The target was a DNA-binding helix-turn-helix protein from the Terrabacteria group.

Target sequence: MNKYEVNIYDQIARNIKKYRHEAGITQAVLAERVGVSHEFIRRIESKKGAKTFSVDTIWKISLALNIEVGKLFEIDIDEVVNS

Starting antibody Fv, with the heavy chain (HC) and light chain (LC) each numbered sequentially: VH: QVQLVQSGAEVKKPGSSVKVSCKASGGSIEFAGLSWVRQAPGQGLEWMGWISPLYDRDNYAQKFQGRVIITADESSNTAYMELNSLKSEDTAVYYCAKRKPRPARSKSKTSNRALAIWGQGTMVTVSS VL: DIVLTQTPLSLPVSLGDQASISCRSSQSLLHSNGNTYLHWYLQKPGQSPKLLIYKVSNRFSGVPDRFSGSGSGTDFTLKISRVEAEDLGVYFCSQALRPGRYTFGAGTKLELK

Modelled complex:
């Protein structure tokens, strides 16, 4: 695994999608809890395009998902580790 | 509880292709890698390849490189394994299998990577 | 690729016997993160394989405590303290040291004498 090749915003976005599904809520419900547009959540969960978001937004998402904020930064070593 | 249900048995001629489906219920296929494993009659288990949809990664056993294509369709929650240029020695039961994703509230950063969830298997018979 | 060698390939037993199955790896299965990625599966006749033990010694949910795993590095053992009829079948060891590059041992058939 080469963790230094991972784009951190792509990784945060992957974790947002994963943990939103675990929580059983829609993009619209997550957006409402965070105080952002549904389109904002849709864009960051999309596999396309460059994305960035503020530390404040990351924190609010972690609260809306009821998870520790550090979970949004984790790399899944079972999915990314190679040669 | 995640379950994997595979498509039905197939009889194929040498030189043709087969595409086996593996539909998940009770959870998304996106968030944990999925493997395809085959077993020829009376033989052991042979790992063919793997896909990680969330990370857009796949990998294949060297024996199958160039003949096997593993894909996932998140909208239908279904994975596929396509094996091309079939030969009689490809007669086998084909399984899909996956690990369980780590839950958000787990304090452990370690994993087991074990294939905890298996489909029922799909018999593919290649005969002239 | 990492080769797993299981011995014996066939293990005839009587019900109530102890059974011991060996798995030897061509290279260490100890990862730098401290985990050893050696797993055991049981395939009963006519069924899909089922996870039995993960990471050497951890019993999967619902697996009776008569099953135990041990070993380190390259040498691993699965033990059954008292074989029951539902334990008959083929046992496979498997390694998952690198995601997406897994291998299986050839299997050990546990069968009645």
């Amino acid at each position: 695994m080469n963790k230094y090749e991972v784009n951190i915003y792509d990784q945060i976005a992957r974790n947002i999608k994963k943990y939103r599904h675990e929580a059983g809520i829609t993009q619209a419900v997550l957006a409402e809890r965070v105080g952002v547009s549904h389109e904002f959540i849709r864009r960051i969960e999309s596999k396309k395009g460059a994305k960035t978001f503020s530390v404040d937004t990351i924190w609010k998402i972690s609260l809306a998902l009821n998870i520790e904020v550090g979970k949004l930064f984790e790399i899944d070593i079972d999915e990314v580790v190679n040669s | 509880q995640v379950q994997l249900v595979q498509s039905g048995a197939e009889v194929k001629k040498p030189g043709s292709s087969v595409k086996v489906s593996c539909k998940a219920s009770g959870g998304s296929i996106e968030f944990a890698g999925l493997s395809w494993v085959r077993q020829a009659p009376g033989q052991g288990l042979e790992w063919m390849g793997w896909i990680s949809p969330l990370y857009d990664r796949d990998n294949y056993a060297q024996k199958f490189q160039g003949r096997v294509i593993i894909t996932a369709d998140e909208s239908s929650n279904t994975a596929y394994m396509e094996l091309n240029s079939l030969k009689s020695e490809d007669t086998a039961v084909y399984y899909c299998a996956k690990r369980k994703p780590r839950p958000a509230r787990s304090k452990s950063k370690t994993s087991n990577r074990a294939l905890a969830i298996w489909g029922q298997g799909t018999m593919v018979t290649v005969s002239s | 690729d990492i080769v797993l060698t299981q011995t014996p390939l066939s293990l005839p037993v009587s019900l109530g016997d102890q059974a011991s199955i060996s798995c030897r790896s061509s290279q260490s299965l100890l990862h730098s993160n401290g985990n050893t990625y050696l797993h055991w599966y049981l395939q009963k006749p006519g069924q899909s394989p089922k996870l039995l033990i993960y990471k050497v010694s951890n019993r999967f949910s619902g697996v009776p405590d008569r099953f135990s795993g041990s070993g380190s590095g390259t040498d691993f053992t699965l033990k059954i303290s008292r074989v029951e009829a539902e334990d008959l079948g083929v046992y496979f060891c498997s390694q998952a040291l690198r995601p997406g590059r897994y291998t299986f041992g050839a299997g050990t058939k546990l069968e009645l004498k």

All structures and binding outcomes described here were computed, and none came from an assay.

## Variant 1: CDR-H2 and CDR-H3

In HC Y55L + HC S111T, the first mutation removed a tyrosine that lay against target Q11, R14, D76, E79 and V80, hydrogen bonding to Q11 and the D76 backbone. HC S111 had hydrogen bonded to target D78. The pair was predicted to diminish binding sharply, and the starting design was kept. No reliable pose emerged. Leucine has neither the broad ring nor the hydroxyl of tyrosine, a plausible cause, although the threonine may have contributed.

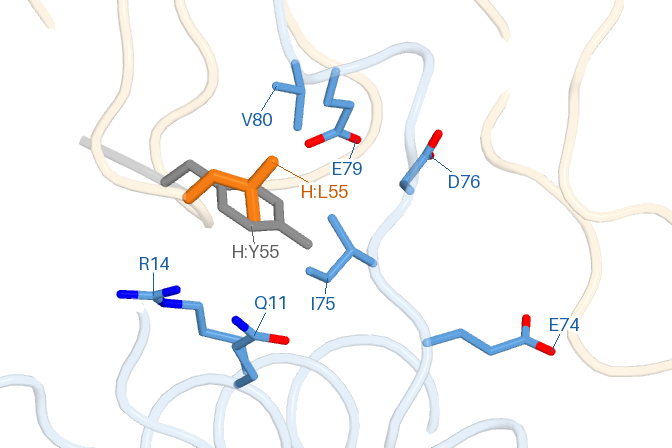
HC Y55L beside target Q11, R14, D76, E79 and V80, with the old side chain gray, the new one orange and target residues blue. In every panel, a dashed line is a polar contact in that particular model; only those that persist from model to model count as bonds in the text.

## Variant 2: CDR-H1 and CDR-H3

HC G33E + HC A104P changed two residues that bonded through their backbones, G33 to target E79 and A104 to target E22 and K71. A104 also rested on target Y19. This variant was a poorer predicted binder and was dropped. The pose moved, neither new residue held a contact, and HC W50 and S52 lost target E79. Glutamate may have repelled that acid, and proline has no backbone NH to donate.

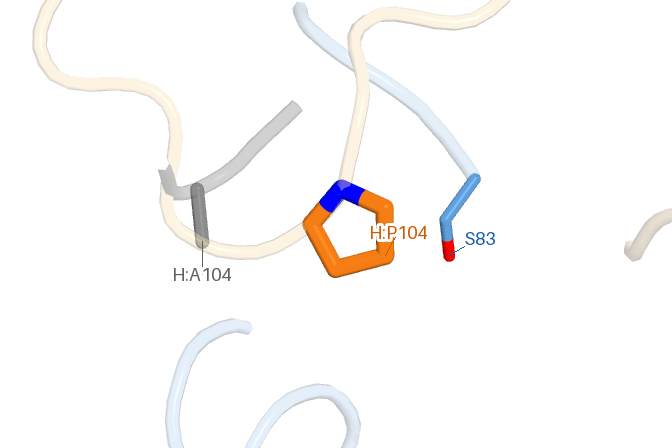
HC A104P near target S83, with the old binder laid onto the new pose.

## Variant 3: Two charged residues

HC E30K + HC R99G replaced a glutamate salt-bridged to target K17 and an arginine that bridged to target D76 and E79 and lay against D78. The calculation strongly disfavored the combination, which could not be placed with confidence. Both mutations probably spoiled charge matching, one by facing lysine with lysine and the other by stripping a positive charge from an acidic patch.

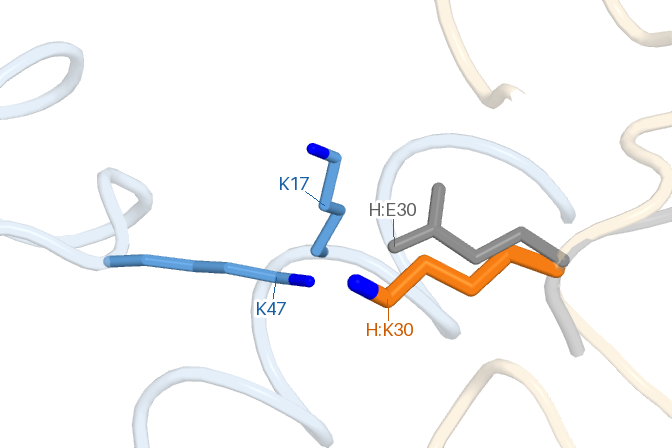
HC E30K with target K17 and K47.

## Variant 4: Three ring substitutions

HC F31W + HC W50Y + HC R99H altered the phenylalanine lying on target K17, K18 and H21, the tryptophan against target E79, and the arginine at the acidic patch. The set was predicted to be very damaging. With no dependable pose, the cause was unclear, though histidine, short and mostly neutral, would be a weak substitute for arginine.

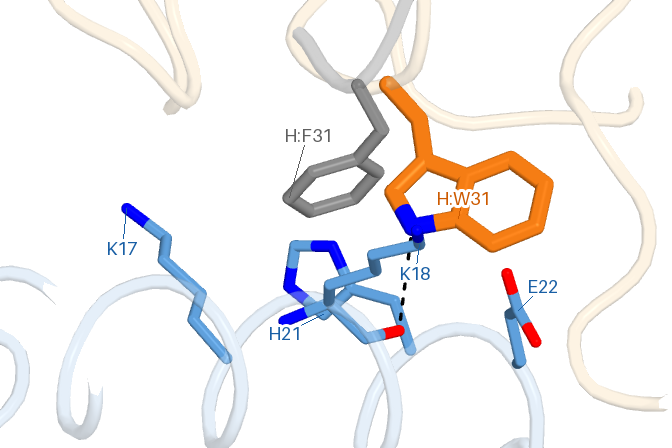
HC F31W with target K17, K18, H21 and E22.

## Variant 5: A glycine and a proline

HC G33F + HC P103S replaced the glycine bonded to target E79 and a proline that only grazed target Y19 and E22. Together they were predicted to boost binding, and this became the best design so far. In a shifted pose, HC F33 lay against target E79 and HC S103 hydrogen bonded to target E22. HC R57 reached the target V80 backbone, HC A104 met target I67, and HC R113 paired with target D76, while HC S52 lost its bond to target E79. The new serine bond may have helped, but neither mutation was tested alone.

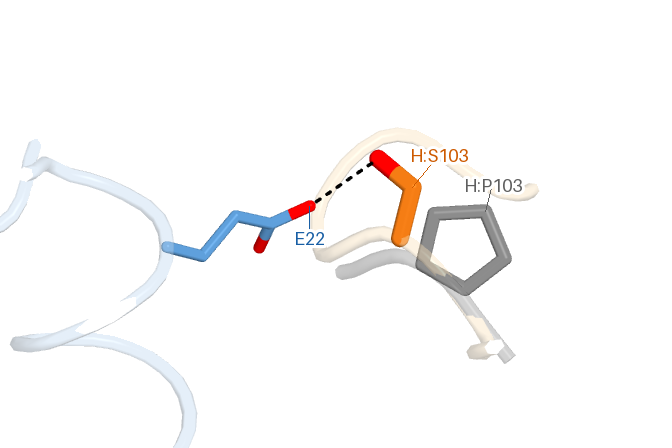
HC P103S with target E22.

## Variant 6: Beta-branched side chains

HC E30T + HC S111I removed the salt bridge to target K17 and a serine that now had no stable contact. The result was a much poorer predicted binder with no trustworthy pose. Loss of the charge pair was the more evident explanation, although isoleucine might also have disturbed CDR-H3.

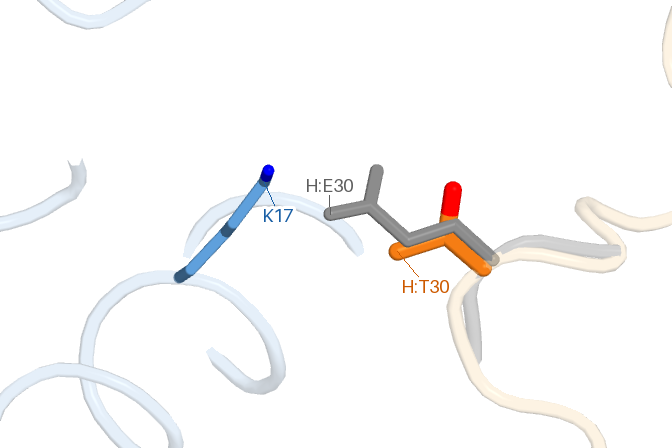
HC E30T with target K17.

## Variant 7: CDR-H2 and a loop serine

HC L54F + HC R57M + HC S108K came next. L54 had lain against target R14 and bonded to it through the backbone, R57 had bonded to the target V80 backbone, and S108 had brushed target K71 and E74. Predicted binding diminished greatly, and the pose was uncertain. Methionine could not reproduce the arginine's hydrogen bond, and the added ring may have fitted poorly.

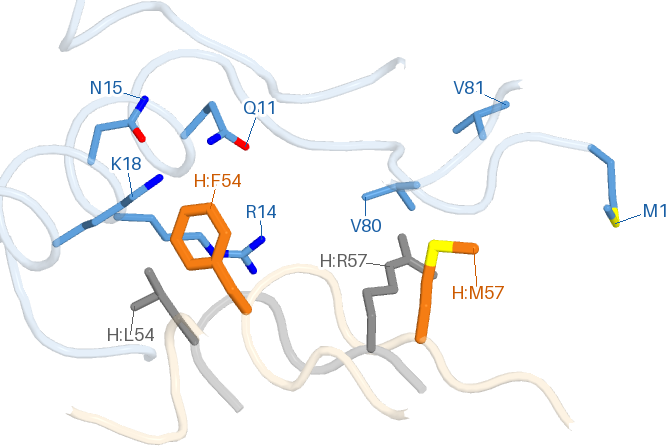
HC R57M and HC L54F with target residues including R14, K18, V80 and V81.

## Variant 8: Both chains

HC L54D + HC K109P + LC H31N changed the leucine on target R14, a lysine skimming target E74, and a histidine hydrogen bonded to target D78. The mutations were predicted to be tolerated, with no gain, and were not retained. HC D54 still lay against R14 without forming a salt bridge, HC P109 grazed target I75, and LC N31 made no lasting contact. HC Y55 gained a bond to target D76 as HC R113 lost its pairing with target D76 and E79, so gains may have offset losses.

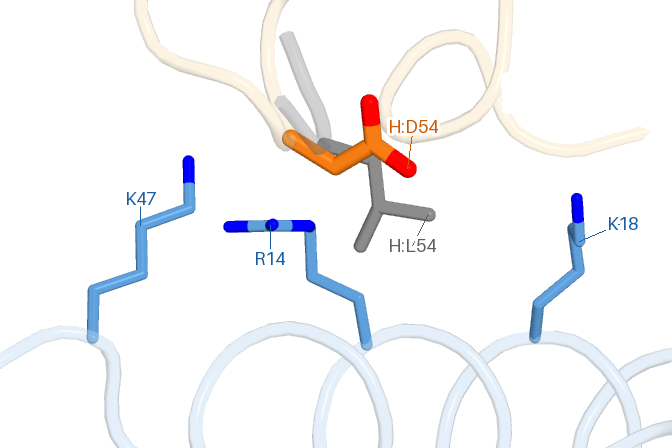
HC L54D with target R14, K18 and K47.

## Variant 9: Three hydrogen-bonding residues

HC R57Y + HC S103N + LC H31Y replaced residues bonded, respectively, to the target's V80 backbone, E22 and D78. The calculation disfavored this variant by a wide margin. The pose shifted, leaving HC Y57 against target I77 and V80, the HC N103 backbone bonded to target K71, and LC Y31 only just reaching target D78 and E79. The new contacts apparently could not repay the original bonds and the lost packing of HC F33 and A104.

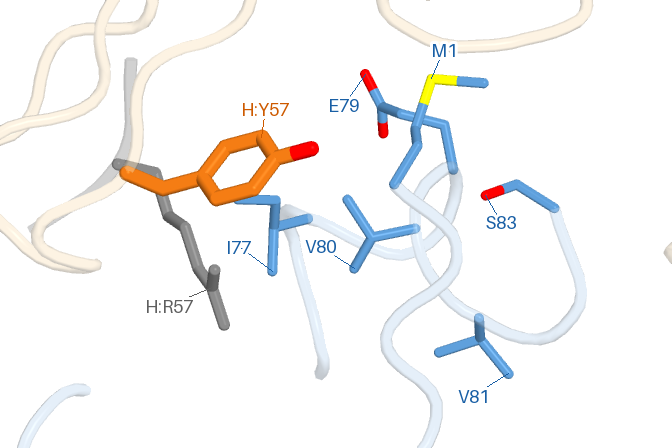
HC R57Y with target residues including I77, E79, V80 and V81.

## Variant 10: Two aromatic residues

HC F33K + HC Y55H exchanged the ring on target E79 and the ring on target Q11, R14 and V80. The pair was predicted to be severely damaging, and no convincing pose was found. Although lysine might have complemented E79, the smaller histidine probably covered the tyrosine's surface poorly, echoing variant 1.

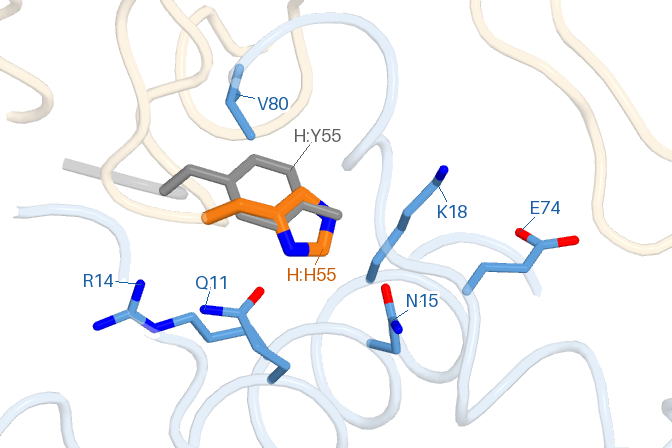
HC Y55H with target residues including Q11, R14 and V80.

## Variant 11: Two glycines and a glutamate

HC F33G + HC S103G + HC T110E removed the ring on target E79, the hydroxyl bonded to target E22, and a threonine without steady contacts. Predicted binding was essentially unchanged, so variant 5 remained the best design so far. As the pose adjusted, the HC G33 backbone and HC S52 bonded to target E79 again. HC G103 only brushed the target, and HC E110 stayed free. The recovered bonds may have compensated, suggesting that neither the ring nor the hydroxyl was indispensable.

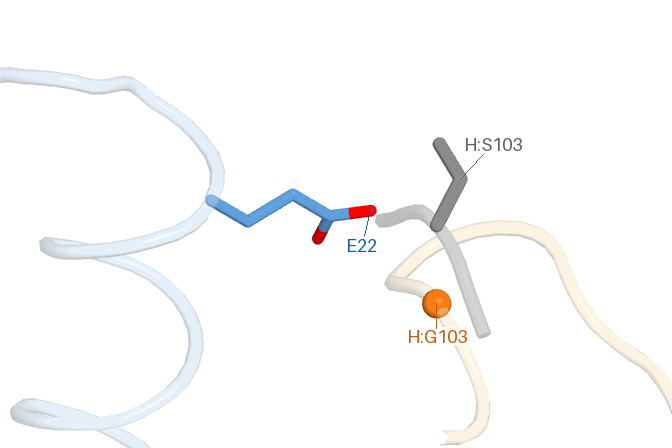
HC S103G with target E22.

## Variant 12: Smaller side chains

HC F33G + HC L54S trimmed the residues lying on target E79 and R14. The calculation rated the pair as neutral, and it was not carried forward. In the altered pose, HC S54 kept the backbone bond to target R14, and HC A32, G33 and S52 bonded to target E79. HC R113 lost target D76 and E79, and LC H31 lost target D78, which seemed to make an even trade.

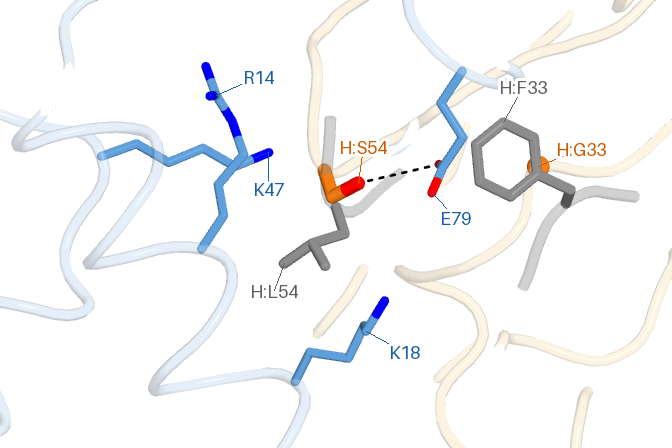
HC L54S and HC F33G with target R14, K18, K47 and E79.

## Variant 13: CDR-H2 and both CDR3 loops

HC L54F + HC S108T + LC P99R altered the leucine on target R14, the serine brushing target K71 and E74, and a proline seated against target D78 and E79. This was a poorer predicted binder. HC F54 touched target R14 and K47 but lacked the backbone bond, HC T108 stayed peripheral, and HC S103 lost target E22. LC R99 scarcely reached target D78, so a seemingly complementary charge may have cost a close fit without earning a salt bridge.

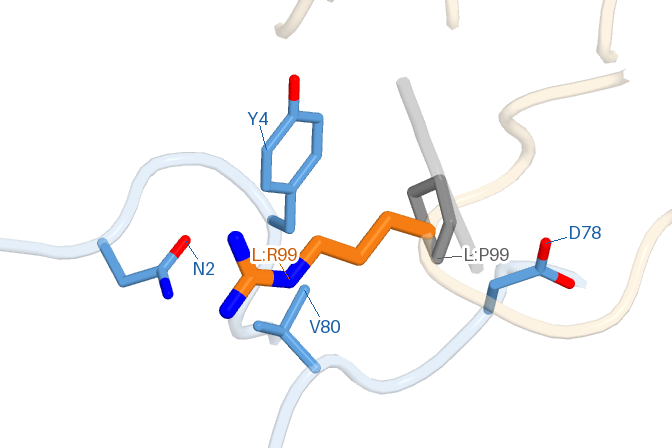
LC P99R with target N2, Y4, D78 and V80, the old binder laid onto the new pose.

## Variant 14: All three heavy-chain loops

HC F31H + HC P53T + HC A104V changed the ring on target K17, K18 and H21, a proline whose backbone bonded to target K47, and the alanine that touched target Y19 and I67 and bonded to E22. They were predicted to diminish binding heavily, leaving the pose unresolved. A more polar ring, a looser CDR-H2 or crowding by valine could each have been responsible.

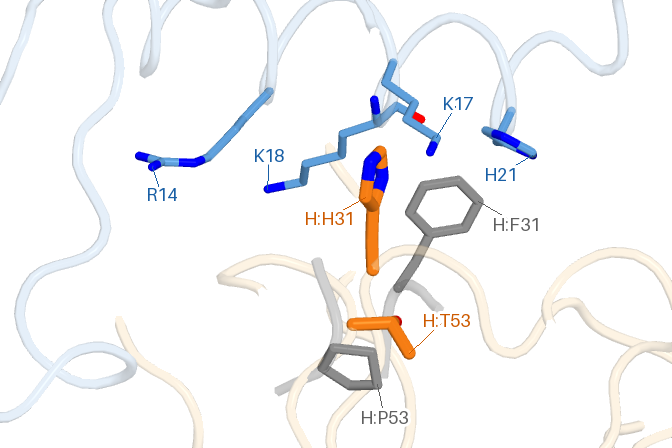
HC F31H and HC P53T with target R14, K17, K18 and H21.

## Variant 15: Serine, proline and aspartate

HC L54S + HC S103P + LC H31D replaced the residues contacting target R14, E22 and D78, respectively. The combination was strongly disfavored by the calculation. In a displaced pose, HC S54 still engaged R14, but HC P103 merely grazed target K71 and LC D31 had no stable contact. Since variant 12 tolerated L54S, the likelier causes were the proline, which lost the E22 bond, and an aspartate introduced near target D78.

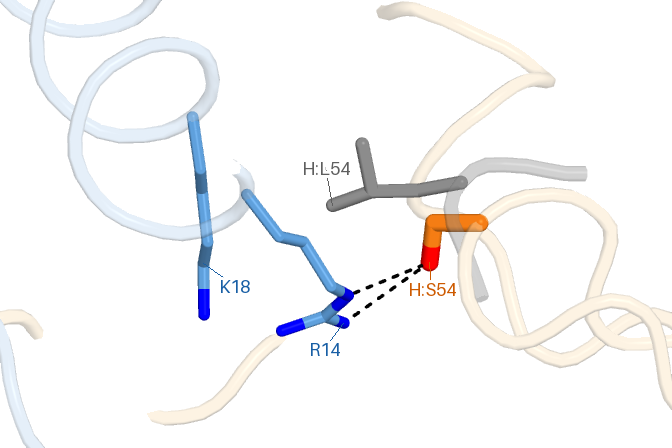
HC L54S with target R14 and K18.

## Variant 16: Two alanines and a leucine

HC A32G + HC L54S + HC A116P changed the leucine on target R14 and two alanines with no persistent target contact. The set was predicted to be advantageous and became the best design so far. The pose shifted, with HC S54 keeping its hold on R14, HC G32 brushing target E79 and HC P116 making no contact. HC S52 bonded to target E79 and HC E30 paired with target K47, although HC R113 lost target D76 and E79, and LC H31 lost target D78. Glycine and proline may have acted through loop shape, but their effects were not separated.

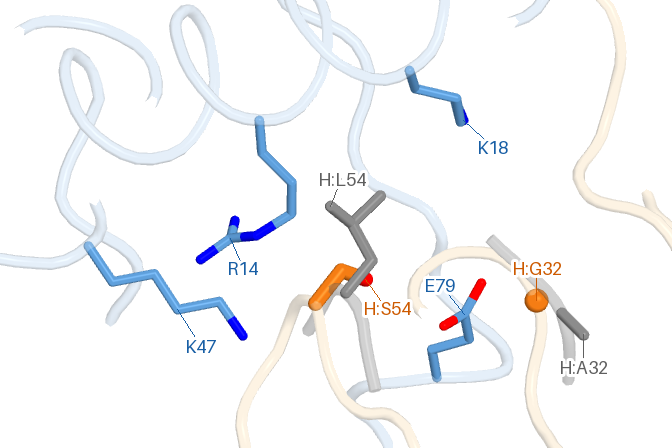
HC L54S and HC A32G with target R14, K18, K47 and E79.

## Variant 17: CDR-H1 and CDR-L1

HC F33G + LC H31S removed the ring on target E79 and a histidine that no longer held the target. The calculation favored this variant, making it the best design so far. HC G33 only grazed E79 and LC S31 made no steady contact, but HC S54 gained a bond to target E79 and HC T110 met target I77. HC E30 lost target K47, and HC R57 left target V80. Removing the ring may have let E79 approach the serine, though F33G had appeared in two neutral variants, so any benefit probably depended on context.

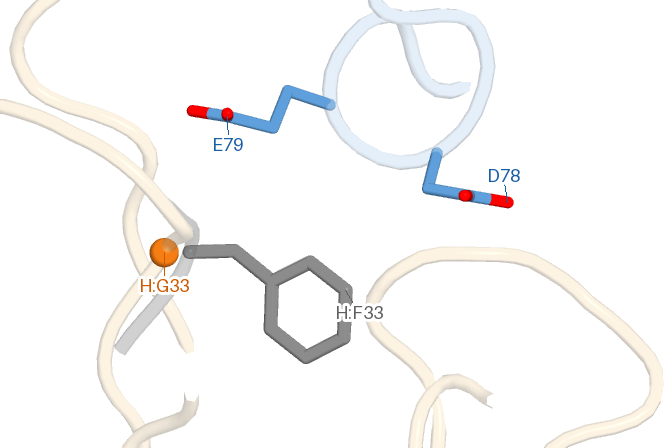
HC F33G with target D78 and E79.

## Variant 18: Glutamate, proline and arginine

HC E30I + HC P101A + HC R105G replaced the glutamate paired with target K17, a proline against target K18, and an arginine bonded to the target N66 backbone. The mutations were predicted to diminish binding and were not kept. HC I30 touched K17 without a salt bridge, HC A101 hardly reached K18, and HC G105 lost contact. New interactions at HC G33 and R99 apparently did not cover these losses.

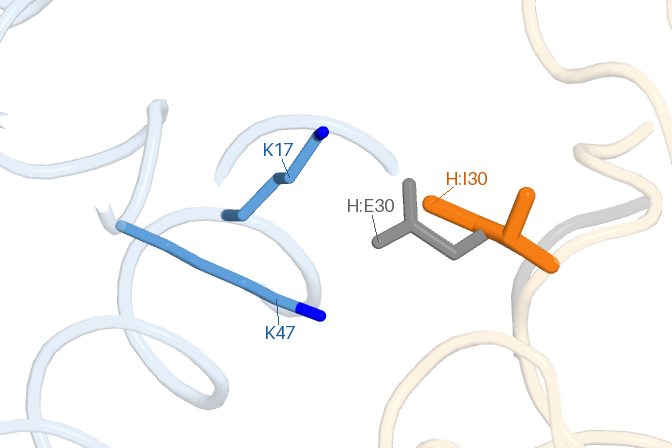
HC E30I with target K17 and K47.

## What the predictions favored

Variant 17 was the best overall, a far better predicted binder than the start, with a confidently modelled interface. It carried HC A32G + HC L54S + HC P103S + HC A116P + LC H31S, and HC position 33 had returned to glycine.

Final sequence: VH: QVQLVQSGAEVKKPGSSVKVSCKASGGSIEFGGLSWVRQAPGQGLEWMGWISPSYDRDNYAQKFQGRVIITADESSNTAYMELNSLKSEDTAVYYCAKRKPRSARSKSKTSNRALPIWGQGTMVTVSS VL: DIVLTQTPLSLPVSLGDQASISCRSSQSLLSSNGNTYLHWYLQKPGQSPKLLIYKVSNRFSGVPDRFSGSGSGTDFTLKISRVEAEDLGVYFCSQALRPGRYTFGAGTKLELK

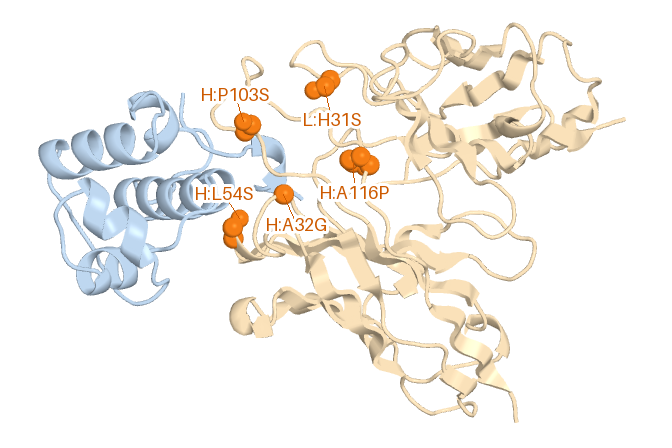
The final complex, with the target pale blue, the binder pale orange and side chains differing from the start as orange spheres.

On the target's basic face, the predictions favored an acid at HC E30 opposite K17 and an aromatic ring at HC F31 across K17, K18 and H21. HC D56 and HC E74 added salt bridges to target K47 and K17. HC Y55 supplied a ring and hydroxyl that linked target Q11 and R14 to the acidic tail.

Around target E79, the favored arrangement was small residues, HC G32, G33, S52 and S54, offering backbone or hydroxyl bonds beside HC W50. Target D78 was held by HC S111, HC R113 and LC P99. At target E22, Y19 and I67, compact HC S103 and A104 provided hydrogen bonds and close packing.

Every variant that replaced HC E30, F31, Y55, R57, R99 or A104 was disfavored, as were those with phenylalanine at HC 54 or a new acid at HC 33 or LC 31. Because mutations always came in groups, these were warnings about combinations more than verdicts on single residues. Overall, the predictions favored keeping the aromatic contacts and charge pairs while leaving room for small polar groups to reach the target's carboxylates.